The target is carbon monoxide dehydrogenase subunit G from Metallosphaera, or possibly one domain of it.

Target sequence: MSKIGGVEKVRDNDKAMTFLSDYRNLLECIPGVRRMESGRFVVEASIGPMRVELSGEVKEHKVTGRQVTNLMEVLGPGLTLVIKTIVEVGDNELNWSADYDISGALAKALQNTIGREAERVSRQIISCTVSKINAK

Starting binder, a 63-residue minibinder: NKLTKAEKRATLKVLRVWAGKFKAAIDEIEASGDDSEYTREILAEDKESYDTMLEDIKDVLND

Folding the sequences together gives this model.
């Protein structure tokens, strides 16, 4: 079980909330993502020396006030990842955190490798998201 | 004892395939002679994963 997060600057709180309210905007920021339909997607990712195709599904995307909660499940050979993301918008800031849990036959062996990749990908998603929110 | 014979076979197949790929990557890095900090970190991480896969294989076979 791992947790990452951060605080990002946004120019427009309402635009941030509008952008984040549509989970498809978050999916479009996933590096390597393909075949996005109805909350399901495919992503090609590197896990150590392996290039693998992962299948993902948005299980929940909920907006409550100025908070967005997203729950995703991502499946690969011998791996199940469950990712919960919480984003809160206020005072021209985007305050985010993500928790992930790894299970399956390869989970024990790949904890550190997946942890590094998950952090890298999460920061790429947030960077892409903030850039789009802040674009003129 | 929670795993069926079919589940044990599937688990071993996944572990053996991935262990083989990790071993090959480790061997390639060691043969390259690259001792940069980034490469040393990758090597250490891959070795740890590989060793864990071997232990997991042994645990499945002994269960």
């Amino acid at each position: 079980m791992s947790k990452i997060g951060g605080v990002e600057k946004v120019r427009d709180n309402d635009k941030a909330m509008t952008f984040l309210s549509d989970y498809r905007n978050l999916l479009e920021c996933i590096p390597g993502v393909r075949r996005m339909e109805s909350g399901r997607f495919v992503v090609e990712a590197s896990i150590g020396p392996m290039r693998v195709e992962l299948s993902g599904e948005v299980k929940e995307h909920k907006v409550t006030g100025r908070q967005v909660t997203n729950l995703m499940e991502v499946l690969g050979p011998g791996l199940t990842l469950v990712i919960k993301t919480i984003v809160e918008v206020g005072d021209n800031e985007l305050n985010w955190s993500a928790d992930y849990d790894i299970s399956g036959a390869l989970a024990k062996a790949l904890q550190n490798t997946i942890g590094r990749e998950a952090e890298r990908v999460s920061r790429q998603i947030i960077s892409c998201t903030v850039s789009k929110i802040n674009a003129k | 004892n929670k795993l069926t014979k079919a589940e044990k076979r599937a688990t071993l197949k996944v572990l053996r395939v991935w262990a083989g790929k990790f071993k090959a990557a480790i061997d390639e890095i060691e043969a390259s002679g690259d001792d940069s900090e980034y490469t040393r970190e990758i090597l250490a991480e891959d070795k740890e994963s590989y060793d864990t896969m071997l232990e997991d294989i042994k645990d499945v076979l002994n269960d």

The site on the target combines a stretch running from Ile47 through Gly48, Pro49 and Met50 to Val52, a loop bearing Pro77, and a largely helical segment from Ala105 to Arg120. The binder meets it with two helices. Every structure and outcome here is a computer prediction, with nothing measured.

## Trial 1: positions 14 and 49

Is predicted binding tighter, looser or the same with V14S and S49N? Much looser. In the starting design, binder Val14 rests on target Leu106, and binder Ser49 hydrogen-bonds to the backbone of target Ala109. The variant has no reliable pose, so either the lost nonpolar surface or the longer asparagine could be responsible.

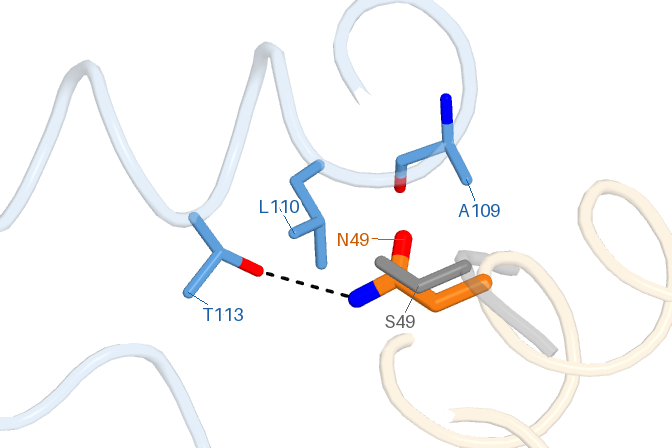
S49N beside target Ala109, Leu110 and Thr113, with the old side chain gray, the new one orange and the target's residues blue. Throughout, dashed lines are the polar contacts of just the one model drawn; the text goes by what most predictions agree on, which may be fewer bonds.

## Trial 2: positions 18 and 49

Would W18F with S49N hurt the binder's predicted grip? Yes, severely. Binder Trp18 spans a hydrophobic patch formed by target Ile47, Met50, Val52, Leu106 and Leu110. A smaller ring may cover it less well, but no dependable pose emerges, and Ser49 changes too.

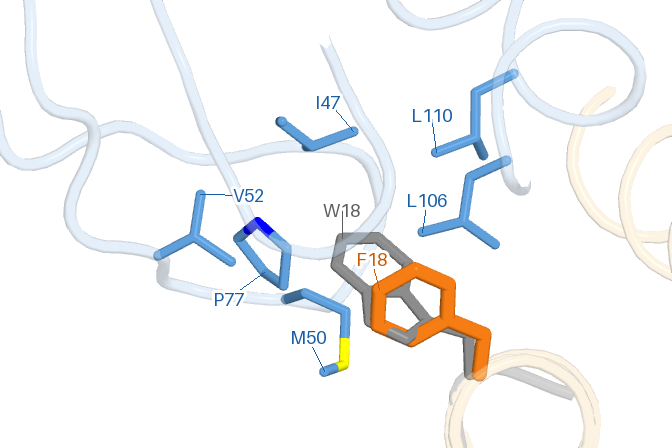
W18F, laid onto the earlier pose, among target Ile47, Met50, Val52, Leu106 and Leu110.

## Trial 3: positions 17, 49 and 51

Suppose V17Y, S49N and D51A are present. Is this expected to be a poorer binder? Yes, far poorer, with no credible placement. Binder Val17 and Asp51 have no lasting target contact to lose, so suspicion falls on S49N, common to every trial so far but never tested alone.

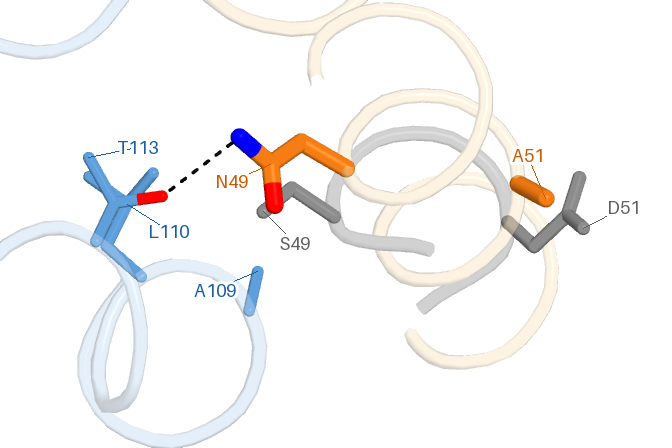
S49N and D51A, with target Ala109, Leu110 and Thr113.

## Trial 4: positions 18 and 53

What is the predicted verdict on W18F and M53L? Much looser binding, and an uncertain pose. Binder Met53 lies against target Ala109 and Leu110, and Trp18 also touches Leu110. Changing both may undermine a shared hydrophobic core, even with Ser49 intact.

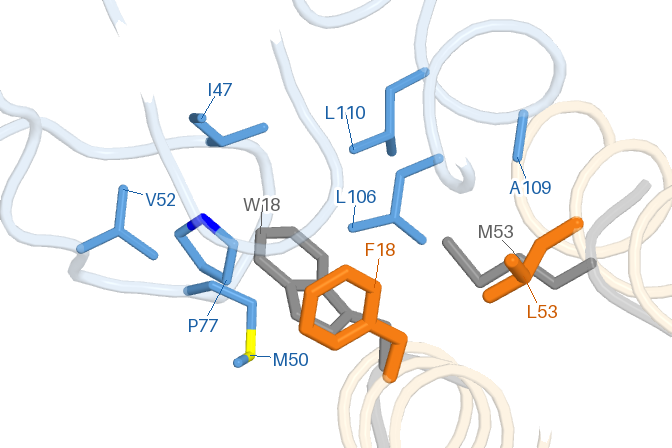
W18F and M53L, laid onto the earlier pose, near target Met50, Leu106, Ala109 and Leu110.

## Trial 5: positions 41, 42 and 48

Would E41A, I42R and E48Q weaken the modelled grip? Yes, greatly. Binder Glu41 grazes target Arg116, Ile42 has no regular partner, and Glu48 hydrogen-bonds to target Asn112. Removing acids and adding a positive charge near Arg116 may be unfavorable, though there is no trustworthy pose to check.

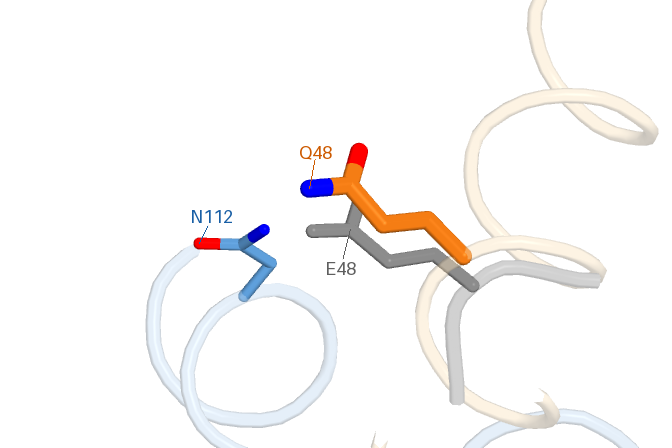
E48Q, laid onto the earlier pose, beside target Asn112.

## Trial 6: positions 17 and 46

Suppose the binder carries V17Y and D46Y. Does predicted binding suffer? No, it improves. Binder Tyr17 reaches target Met50, with which valine had no steady contact. Where Asp46 only brushed target Gly48 and Pro49, Tyr46 lies against both and hydrogen-bonds to the Gly48 backbone. Broad rings plausibly suit this exposed nonpolar surface, and either may contribute. Both mutations enter the working design.

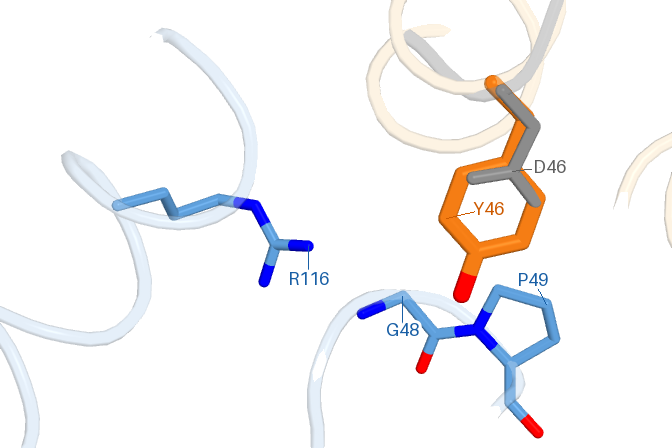
D46Y with target Gly48, Pro49 and Arg116.

## Trial 7: positions 21 and 56

Tighter, looser or unchanged: what is predicted for K21L and D56N? Much looser. Binder Leu21 touches target Met50 as lysine did, but Tyr17 loses its hold there, while Phe22 gains target Gly48. Neutral Asn56 gives up the salt bridge that Asp56 makes with target Lys108. That charge pair is a likely loss, although leucine may also disturb Tyr17.

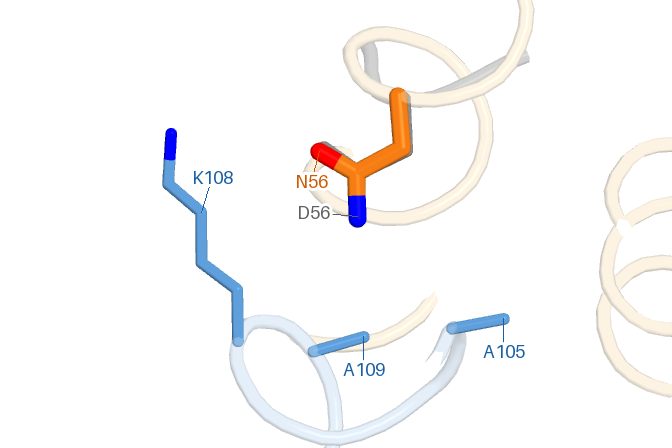
D56N near target Ala105, Lys108 and Ala109.

## Trial 8: positions 22 and 46

Would F22Y and Y46R hurt the expected grip? Yes, badly, leaving no convincing pose. Binder Phe22 sits against target Pro49 and Leu110, where an added hydroxyl may be hard to accommodate. Arginine at 46 also replaces the ring covering target Gly48 and Pro49 with a flexible, charged chain.

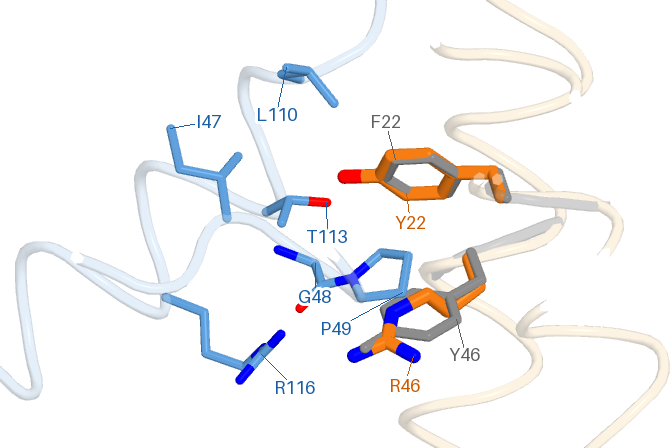
F22Y and Y46R, laid onto the earlier pose, with target Gly48, Pro49, Leu110 and Arg116.

## Trial 9: positions 14 and 53

Suppose V14I and M53F are introduced. Is the binder predicted to be poorer? No, better. Binder Ile14 keeps target Leu106 and extends to Pro77, while Phe53 takes over methionine's contacts with target Ala109 and Leu110. Fuller hydrophobic packing seems to outweigh a lost hydrogen bond between binder Ser49 and target Thr113. The working design keeps both mutations.

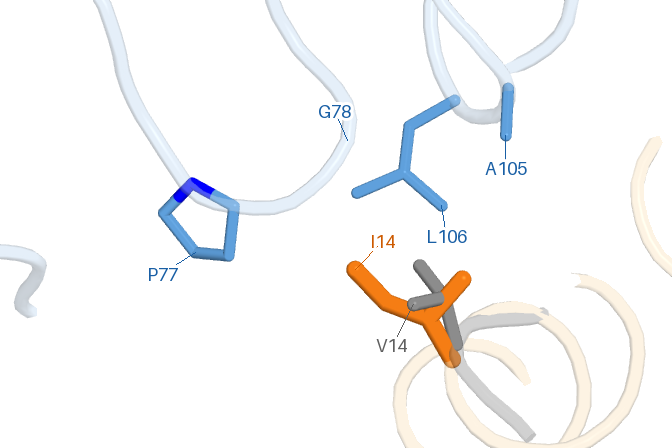
V14I with target Pro77, Gly78, Ala105 and Leu106.

## Trial 10: positions 17 and 22

What verdict do Y17P and F22I receive? Far looser predicted binding, without a settled pose. The binder loses the rings that meet target Met50, Pro49 and Leu110. Proline also lacks the backbone NH that a helix needs, so it may distort the first helix.

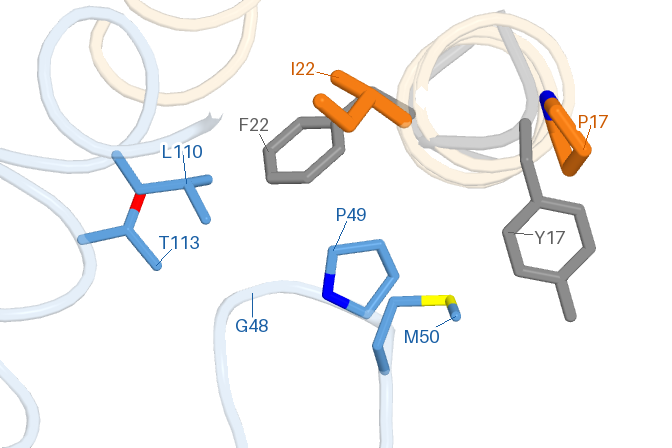
F22I and Y17P, laid onto the earlier pose, near target Pro49, Met50 and Leu110.

## Trial 11: positions 18 and 28

Would W18F with E28R weaken the predicted grip? Yes. Binder Phe18 retains target Met50, Leu106 and Leu110 and picks up Pro77, but loses Ile47 and Val52. New contacts from binder Leu15 to target Leu106, and from binder Glu45 to the target's Thr113 backbone, apparently do not compensate. Position 28 makes no lasting contact in either form.

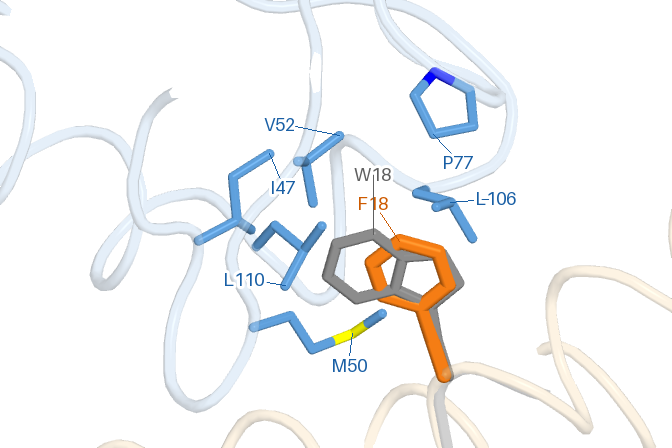
W18F among target Ile47, Met50, Val52, Pro77, Leu106 and Leu110.

## Trial 12: positions 18 and 51

Suppose W18F comes with D51A instead. Is a poorer binder expected? Yes. Binder position 51 stays clear of the target, and the contacts shift as in the previous trial. The same result with a different companion suggests that tryptophan's reach to target Ile47 and Val52 matters.

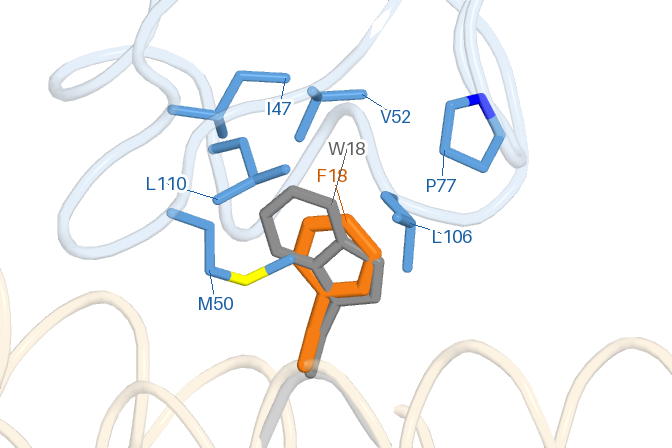
W18F with target Ile47, Met50, Val52, Pro77, Leu106 and Leu110.

## Trial 13: positions 14, 18 and 49

Do I14S, W18F and S49N tighten, loosen or preserve modelled binding? They loosen it sharply. Binder Phe18 again misses target Ile47 and Val52, and Ser14 keeps Leu106 but loses Pro77. Binder Asn49 bonds to target Thr113 instead of the Ala109 backbone, and binder Glu45 and Glu48 let go of target Asn112. The drop exceeds those of the previous two trials, suggesting a further cost from I14S, S49N or both.

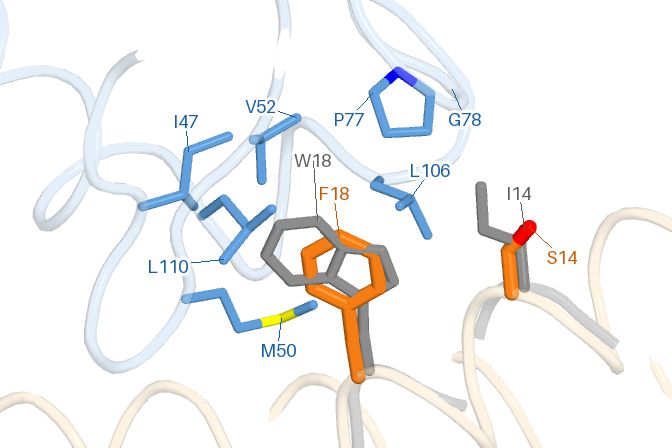
W18F and I14S near target Ile47, Val52, Pro77 and Leu106.

## Trial 14: positions 22 and 46

Would F22V and Y46V hurt the computed grip? Yes, drastically, and the binder cannot be placed with confidence. Valine is nonpolar, but probably too short to replace the rings around target Pro49, and it is less comfortable in a helix.

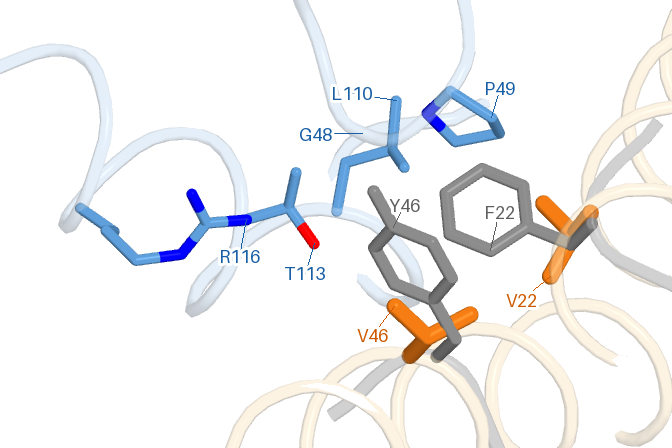
F22V and Y46V, laid onto the earlier pose, with target Gly48, Pro49 and Leu110.

## Trial 15: positions 11, 21 and 45

Suppose T11D, K21G and E45L are present. Is predicted binding poorer? No, better. Binder Asp11 settles against target Ala105, which threonine only skimmed. Gly21 largely vacates target Met50, and binder Phe22 gains contact there. Leu45 gives up glutamate's salt bridge to target Arg116 and hydrogen bond to Thr113, but lies against both and Asn112, while binder Ser49 regains its bond to Thr113.

Closer packing may repay the lost charge pair, though no mutation can be credited individually. All three join the working design.

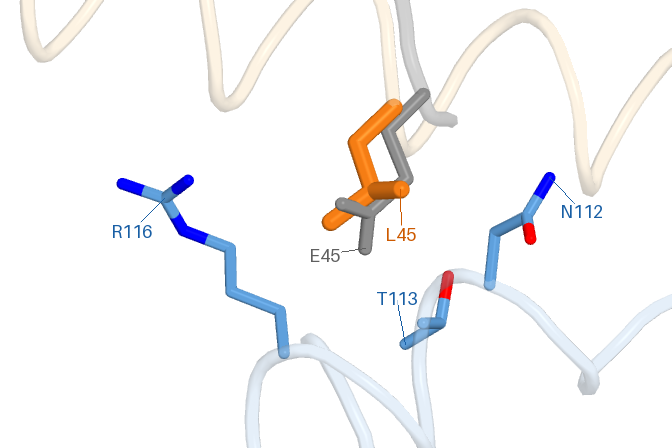
E45L against target Asn112, Thr113 and Arg116.

## Trial 16: positions 49 and 56

What is the predicted verdict on S49D and D56K? Much looser. Binder Asp49 keeps the bond to target Thr113 and gains a salt bridge to Arg116, but loses the Ala109 backbone bond, for which aspartate lacks serine's donor hydroxyl. Binder Lys56 ends the pairing with target Lys108 and may repel it. Binder Phe22, Ile42 and Leu45 also shed contacts, so the new salt bridge comes amid wider losses.

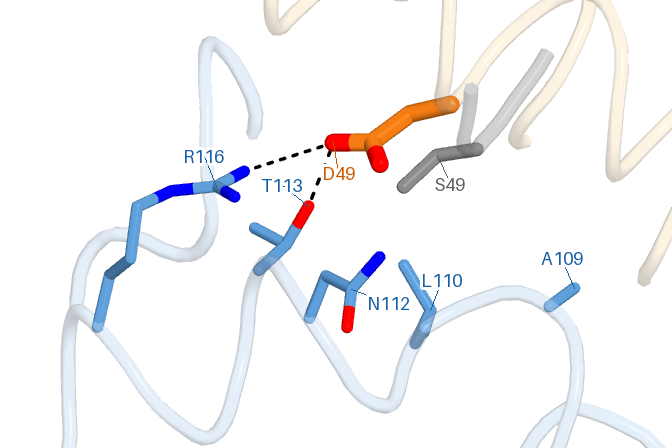
S49D with target Ala109, Asn112, Thr113 and Arg116.

## Trial 17: positions 21 and 52

Would G21F and T52A weaken the predicted grip? Yes. Binder Phe21 contacts target Met50 while Phe22 loses it, hinting at competition for space. Binder Ala52 keeps target Ala109 but no longer reaches Lys108. Either change could offset the hydrogen bond that binder Tyr46 recovers with the target's Gly48 backbone.

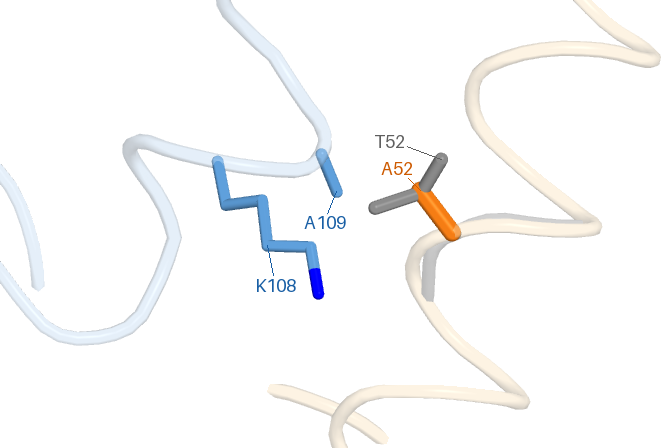
T52A beside target Lys108 and Ala109.

## The final design

The best design comes from trial 15 and carries T11D, V14I, V17Y, K21G, E45L, D46Y and M53F. It is predicted to bind far better than the start, with a confidently modelled interface.

Final sequence: NKLTKAEKRADLKILRYWAGGFKAAIDEIEASGDDSEYTREILALYKESYDTFLEDIKDVLND

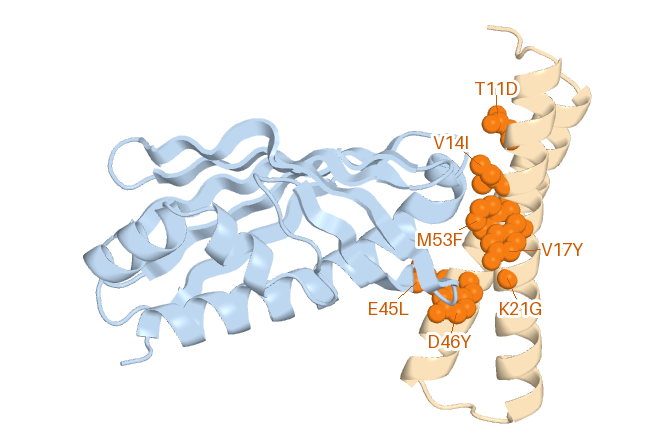
The whole final complex, with the target pale blue, the binder pale orange and side chains that differ from the start as orange spheres.

## What this target wants

The predictions favor broad hydrophobic coverage, centered on binder Trp18 across target Ile47, Met50, Val52, Leu106 and Leu110. Around it, they favor binder Ile14 at target Pro77 and Leu106, aromatic rings at binder positions 17, 22 and 46 along target Gly48 to Met50, and binder Phe53 on target Ala109 and Leu110. Binder Leu45 and a small residue at 21 also appear suitable.

The favored polar contacts pair binder Ser49 with the target's Ala109 backbone and Thr113, Asp56 with target Lys108, Glu48 with target Asn112, and Glu41 with target Arg116.

The predictions discourage shrinking the binder's rings at 18, 22 or 46, serine at 14, proline within the helix, asparagine or aspartate at 49, and removing the negative charge at 56. Because mutations always arrive in groups, these preferences are inferences, firmest where they recur, as with Trp18 and Ser49.